Q: What are the target and the starting design?

A: The target is the actinobacterial type of integration host factor from Streptomyces, and the binder is an 81-residue minibinder.

Q: These are their sequences.

Target: MGSANITPSQRAAALEKALSVRRERADLMATLKSGDLTLPALLAREDDVVGKLRVRRLLESLPGIGSIRAGQLLTDLDISEKRRVQGLGAKQRARLLTLFRTMD

Starting binder: SPSEREREDAIIRAEYGDTGEDIQWQQRRIAAARRALAREEARSGAGSPEAQRLRRRLQRMEINLAGQQDDYALLRRALQQ

Predicted structure:
């Protein structure tokens, strides 16, 4: 540890970084819901923002899918409750893509 | 205000944890990408178009990791008192 305390401007930079990431995720989900971004295009990204998305949140973006139904779908897809996009295997990715096609 | 600082700390802490997990995942992806590049270089030569494409992809992943590590250090410092 170098210093005893962080400076106000260093703290502001850390907070802005964290808020920026949250904003980018929200924008990404909005573009998915609007149809301006397809699920295949989203899943092809290898950056931190997409990789950290919870699969549950993707499921909840589907019409008529609330929290309970999203949980049932995760079980059906053999995907854990906290699974992130970066943790999906190829088979799970394919099943997720098929689900989005059939439920739209 | 104290409640505002508490909200800010929660936001920073969540991103700190997420960034740490992302670094671990990115390191695994880089290791896999290095193996894929080595296999392609052995198969088609280091100058082949596919080997060059894989090398550029790996370089971008490494730059991304460096940025993640910088962010991690900044976030960690913000949580220390």
């Amino acid at each position: 540890m170098g210093s005893a305390n962080i400076t106000p401007s260093q703290r502001a930079a850390a907070l802005e970084k964290a808020l920026s990431v949250r904003r980018e995720r929200a924008d990404l989900m909005a573009t998915l819901k609007s149809g301006d971004l397809t699920l295949p295009a989203l899943l092809a990204r290898e950056d931190d923002v997409v990789g950290k998305l919870r699969v549950r949140r993707l499921l909840e973006s589907l019409p008529g899918i609330g929290s309970i139904r999203a949980g049932q779908l995760l079980t059906d897809l053999d995907i854990s409750e906290k699974r992130r996009v970066q943790g999906l295997g190829a088979k799970q990715r394919a099943r997720l893509l098929t689900l989005f096609r059939t439920m739209d | 205000s104290p409640s505002e600082r508490e909200r800010e700390d929660a936001i920073i802490r969540a991103e700190y944890g997420d960034t740490g997990e992302d670094i671990q995942w990115q390191q695994r992806r880089i290791a896999a990408a290095r193996r894929a590049l080595a296999r392609e270089e052995a198969r088609s030569g280091a100058g082949s178009p596919e080997a060059q494409r894989l090398r550029r992809r790996l370089q971008r992943m490494e730059i991304n990791l460096a940025g993640q590590q910088d962010d991690y250090a900044l976030l960690r410092r913000a949580l220390q008192q």

How do they fit together?

A: All structures here, and all verdicts on whether a mutation helps, hurts or leaves binding alone, come from computation rather than measurement. On binder helix 1, I11 and I12 cover target L15, while acidic side chains pair with target R11, R25, K52 and R84. Helix 2 runs from target E46 and D48 to target Q10, A14 and K17. Each round mutates the template, the best binder so far.

Q: What do D22E and R29A do in round 1?

A: They are predicted to be neutral, so the template stays. E22 keeps the salt bridges to target K52 and R84, adds one to R25 and escapes the negative charge of D48. A29 gives up a salt bridge to target E46. A gain and a loss may be cancelling.

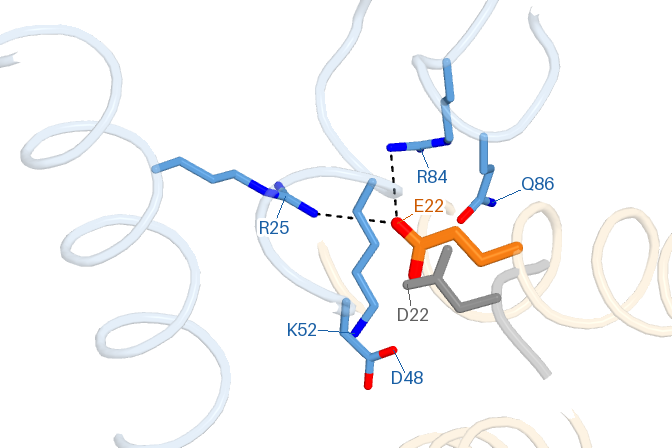
D22E beside target R25, D48, K52 and R84, with the old side chain gray, the new one orange and target residues blue. Each close-up shows one of several predicted models, with close polar atoms joined by dashes; the description keeps to bonds found in a majority of the models.

Q: Round 2 tries L74I and R77Q on helix 2. How does that fare?

A: It ranks worse and is dropped. L74 rests against target Q10, A13 and A14, whereas the beta-branched isoleucine reaches only A14. Q77 loses the arginine's hydrogen bond to target Q10. Either loss could loosen this end of the helix.

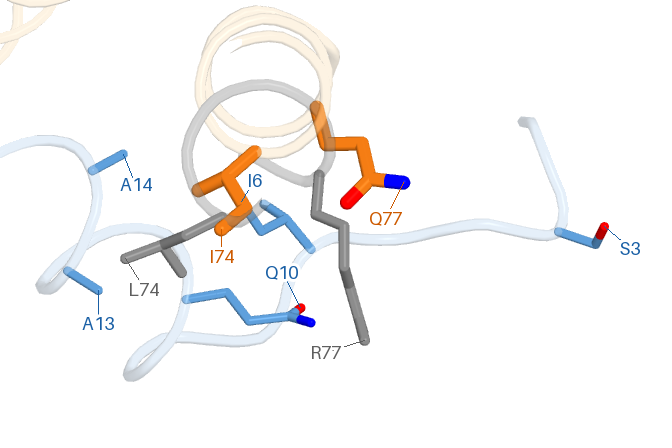
L74I and R77Q with target I6, Q10, A13 and A14.

Q: And D71M with Q81F in round 3?

A: Predicted binding is about the same, and neither is kept. M71 still lies against target K17 but cannot form a salt bridge, while F81, at the binder's tip, finds target I6. The added nonpolar contact may offset the lost charge pair.

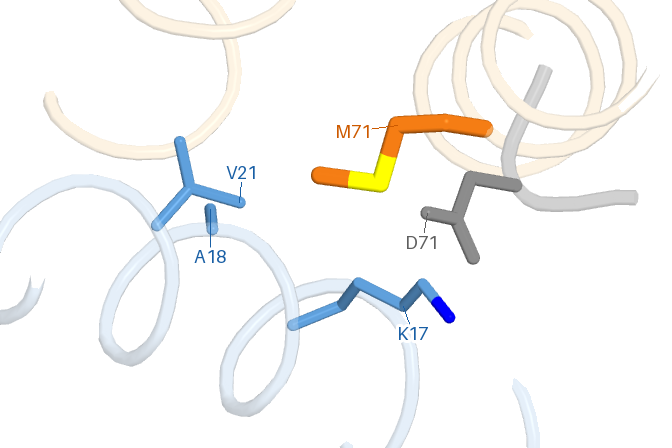
D71M with target K17, A18 and V21.

Q: What comes of D22S, Q24A and L75Y in round 4?

A: The calculation favors them, and all three enter the template. S22 gives up salt bridges to target K52 and R84, but hydrogen-bonds to Q86 and no longer puts a negative charge beside D48. Y75 extends the leucine's contact with target A14 to K17 and A18. Position 24 makes no lasting contact either way. The polar fit and broader packing are both plausible causes, but they are not tested apart.

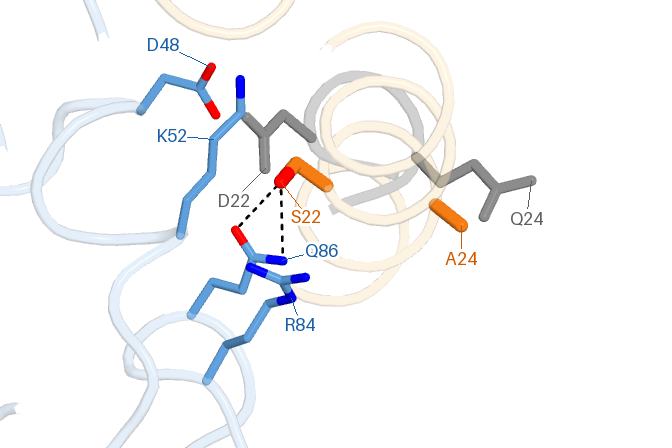
D22S and Q24A with target D48, K52, R84 and Q86.

Q: Round 5 brings E15Q and R77Q. What happens?

A: Predicted binding is far weaker, so both are discarded. Binder E15 forms salt bridges with target R22, R25 and K52, and the uncharged glutamine offers only hydrogen bonds and packing in their place. Q77 still reaches target Q10, through a hydrogen bond. Losing the charge in such a basic patch is the likelier cause, though R77Q may contribute.

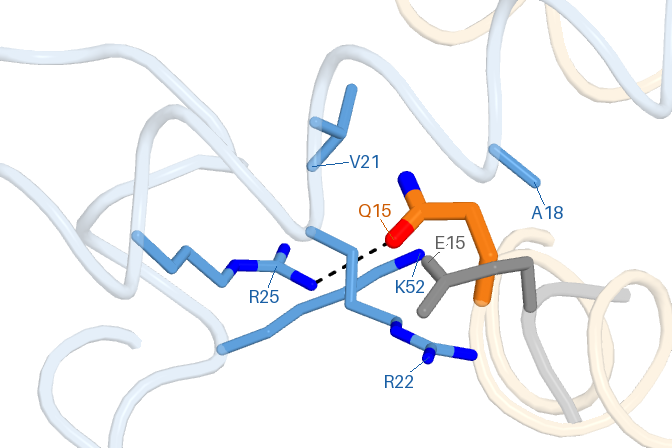
E15Q with target A18, V21, R22, R25 and K52.

Q: How about M61V and R77E in round 6?

A: This pair ranks far worse and is rejected. Position 61 only grazes target E46 with either side chain, and E77 largely loses the arginine's contact with target Q10. Elsewhere, salt bridges to target R22 and R84 disappear. The small local changes do not readily explain so large a drop.

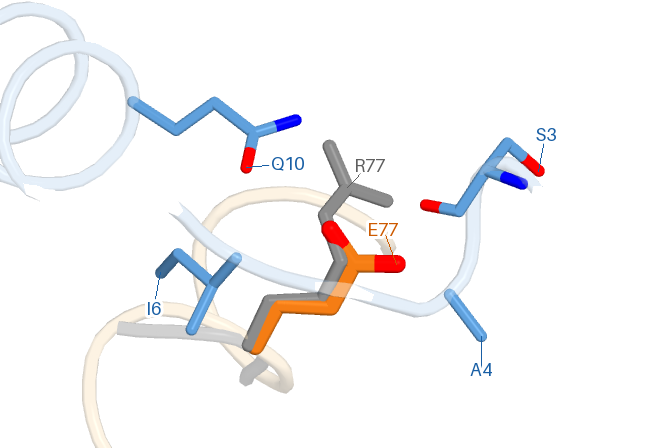
R77E with target S3, A4, I6 and Q10.

Q: What is the verdict on E8R and I11L in round 7?

A: The ranking barely moves, and the template stands. R8 loses the salt bridge to target R11 but still leans on L15. L11 retains target L19 and R22 and trades L15 for A18. This greasy patch seems to accept either aliphatic side chain.

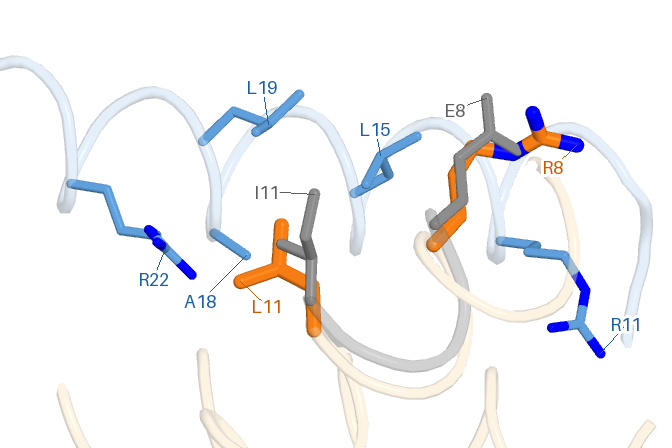
I11L and E8R with target R11, L15, A18, L19 and R22.

Q: And E8I with D18H in round 8?

A: They are predicted to be deleterious and are left out. I8 sits against target R11 and L15 without a salt bridge. H18 loses the aspartate's bridge to target R84 and only brushes R25 and K52. Since round 7 tolerates losing E8, D18H is the stronger suspect.

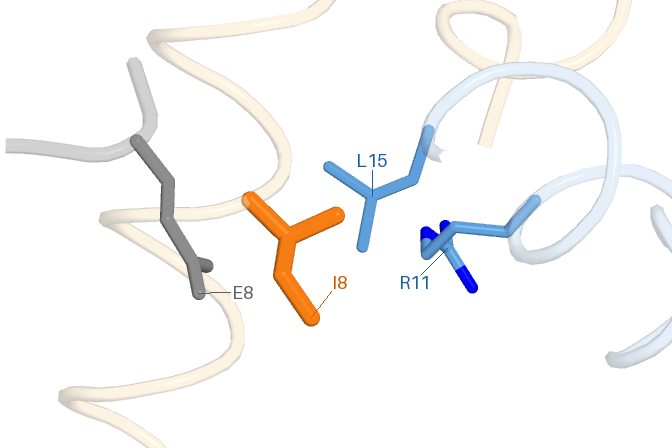
E8I with target R11 and L15.

Q: Where do L74M and A78F land in round 9?

A: They rank better and both join the template. The longer, flexible M74 keeps target A14 and exchanges A13 for I6, while F78 only skims target I6 and R11. Binder Y16 also gains a hydrogen bond to the backbone of target A14. Better nonpolar coverage around target I6 may explain the gain, though neither mutation can be credited alone.

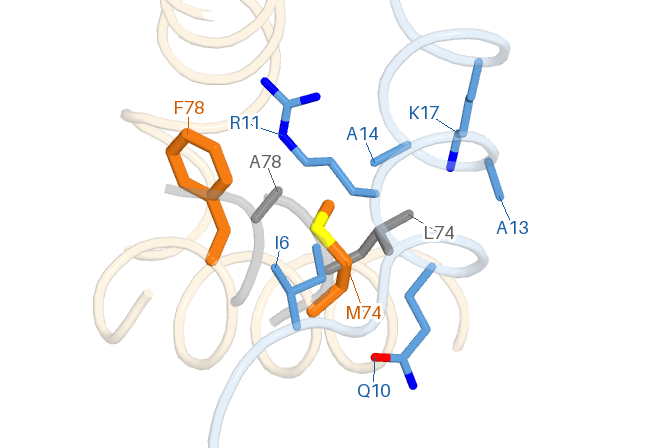
L74M and A78F with target I6, Q10, R11, A13 and A14.

Q: Round 10 combines A31P, N64R and M74L. What is the result?

A: The calculation disfavors the set, and none is retained. R64 gains a salt bridge to target D48 and a hydrogen bond to Q86, but loses the asparagine's bond to the E46 backbone. L74 lets go of target I6. P31 is away from the interface, though proline could disturb helix 1.

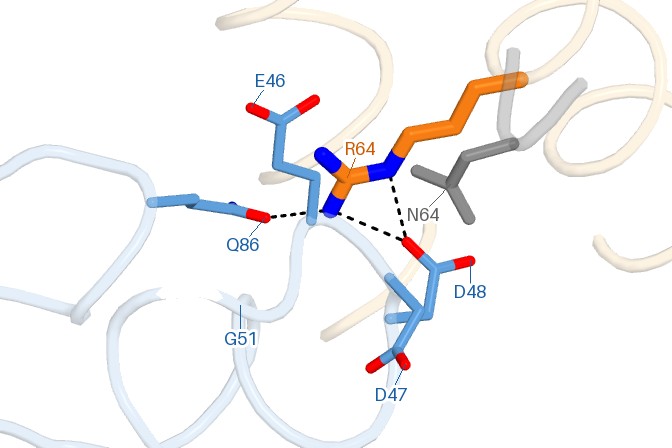
N64R with target E46, D47, D48 and Q86.

Q: What about Q27R, N64R and F78A in round 11?

A: This ranks worse, leaving the template as it is. R64 bridges to target D48 and bonds to the backbones of E46 and D47, while position 27 stays out of contact. A78 touches the target only lightly, as F78 does, but binder Y16 loses its hold on target A14. The phenylalanine may help indirectly.

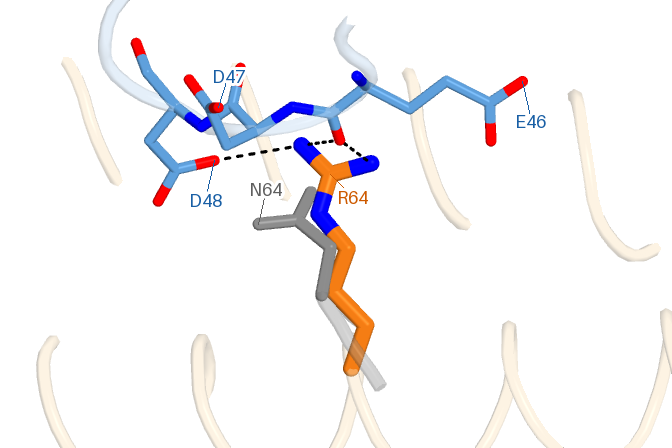
N64R with target E46, D47 and D48.

Q: How do E8A and D9E do in round 12?

A: Predicted binding is weaker, so they are not adopted. Both original acids pair with target R11. A8 keeps only the contact with target L15, and E9, though still acidic, makes no lasting contact. With round 7 in mind, R11 may be able to spare one acidic partner but not both.

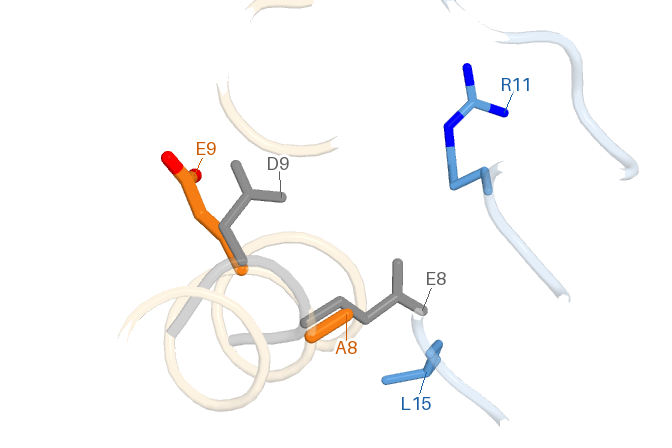
E8A and D9E with target R11 and L15.

Q: Round 13 pairs E4R with N64R. What does that give?

A: It is predicted to be neutral, and the template is unchanged. Position 4 stays clear of the target. R64 keeps the bond to the backbone of target E46 and adds a salt bridge to D48, but binder M61 and Q68 lose packing nearby. N64R thus looks like an even trade, which suggests its companions account for the drops in rounds 10 and 11.

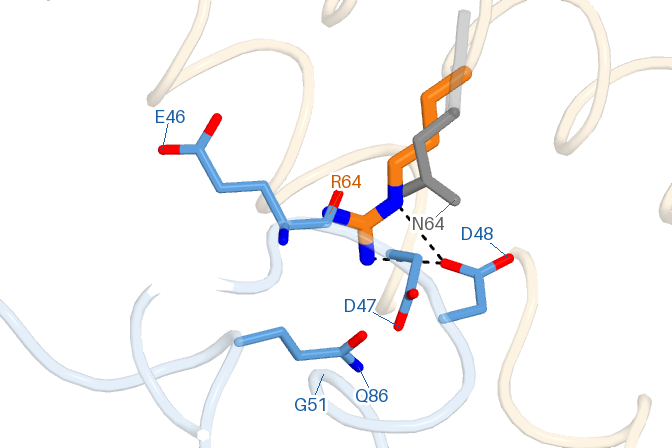
N64R with target E46, D47, D48 and Q86.

Q: And Q68D with M74L in round 14?

A: They are strongly disfavored by the calculation and set aside. Q68 hydrogen-bonds to target D48, whereas D68 confronts it with another negative charge. D68 does pair with target K52, but binder E15, D18 and T19 each lose a bond to that lysine. L74 again gives up target I6. Repulsion and poorer packing may add together.

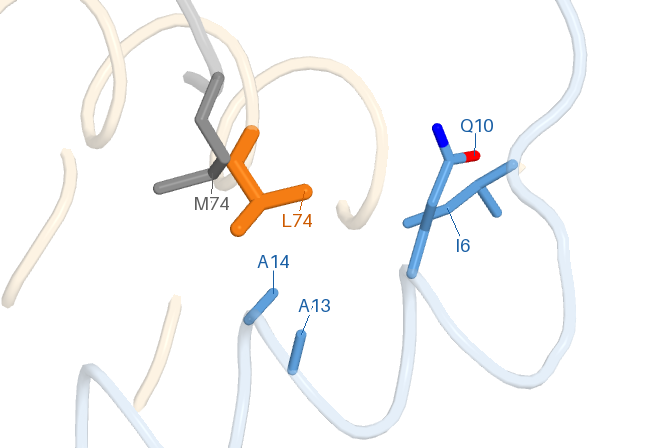
M74L with target I6, Q10, A13 and A14.

Q: What happens with Q68D and F78A in round 15?

A: They rank worse and are not carried forward. D68 again faces target D48, this time without a bridge to K52. A78 makes only glancing contacts, and binder Y16 loses its bond to the backbone of target A14, as in round 11. The charge clash is a likely cost, although F78A may share the blame.

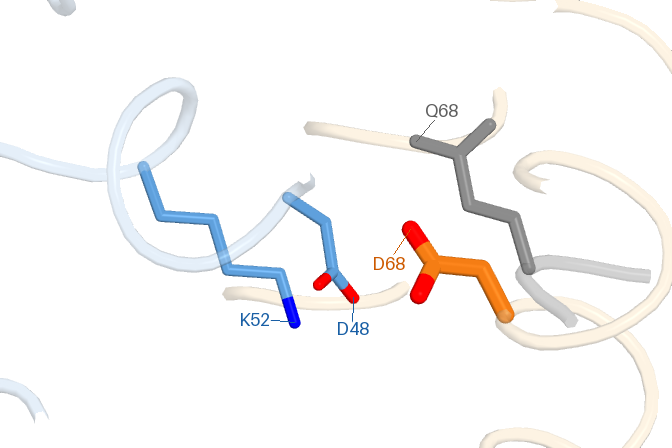
Q68D with target D48 and K52.

Q: Round 16 tries I12E, A14Q and Q80F. How does it turn out?

A: It ranks far worse and is discarded. The prediction cannot place this binder reliably, so its contacts are unknown. In the template, I12 rests on target L15, binder A14 makes no lasting contact, and Q80 just brushes target A4 and N5. Putting a charge against the leucine is the most plausible cause, but that is an inference.

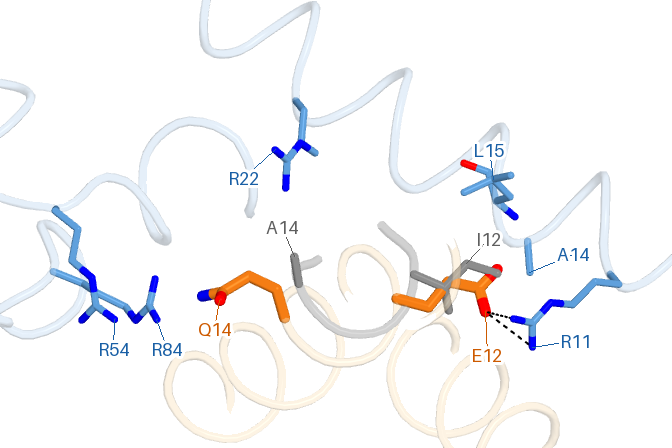
I12E and A14Q with target R11, A14, L15 and R22.

Q: What do Q26R and Q68R do in round 17?

A: The pair is predicted to be deleterious, and the template holds. R26 reaches the target's acidic stretch, bonding to the E46 backbone and forming a salt bridge with D48. R68, however, abandons target D48 and lies near the positive K17. With the aspartate results, this suggests that position 68 suits a neutral hydrogen-bonding side chain.

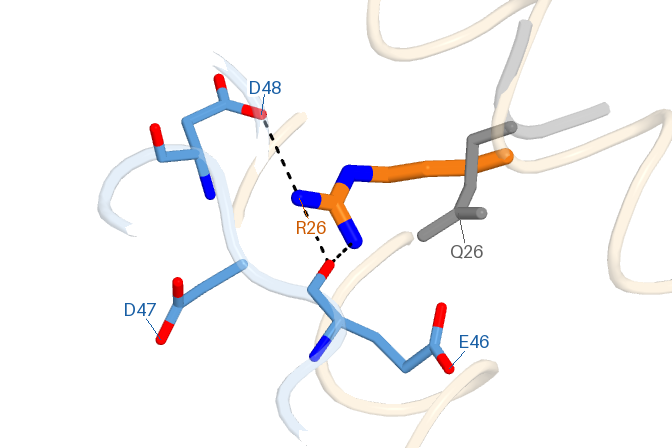
Q26R with target E46, D47 and D48.

Q: Which design is best overall?

A: The round 9 template, carrying D22S, Q24A, L74M, L75Y and A78F. It ranks far better than the start, and its interface is predicted with confidence. Y75 and F78 show no persistent contacts in that final model, so their roles remain uncertain.

Final binder: SPSEREREDAIIRAEYGDTGESIAWQQRRIAAARRALAREEARSGAGSPEAQRLRRRLQRMEINLAGQQDDYAMYRRFLQQ

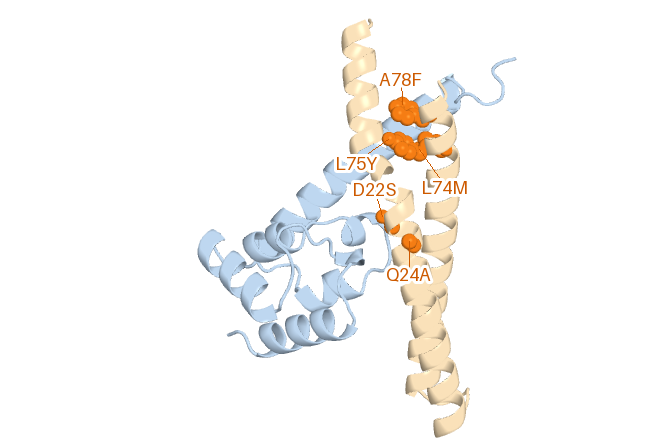
The final complex, with the target pale blue, the binder pale orange and side chains that differ from the start as orange spheres.

Q: What does this target want from a binder?

A: The predictions favor nonpolar side chains at binder positions 11 and 12, over target L15 and L19, and acids facing the basic residues: E15 for target R25 and K52, D18 for K52 and R84, and E8 or D9 for R11. Near target D48 and Q86, they favor neutral hydrogen-bonding groups such as Q68 and S22. At the end of helix 2, they favor M74 and R77 against target I6, alongside aromatics at 75 and 78.

They disfavor designs that put a charge at 12 or 68, remove the acid at 15 or 18, leave target R11 unpaired, or replace R77 with glutamine or glutamate. Extra arginines facing target D48 bring no predicted gain in the combinations tried. Because every round changes several residues, these preferences are inferences about single positions.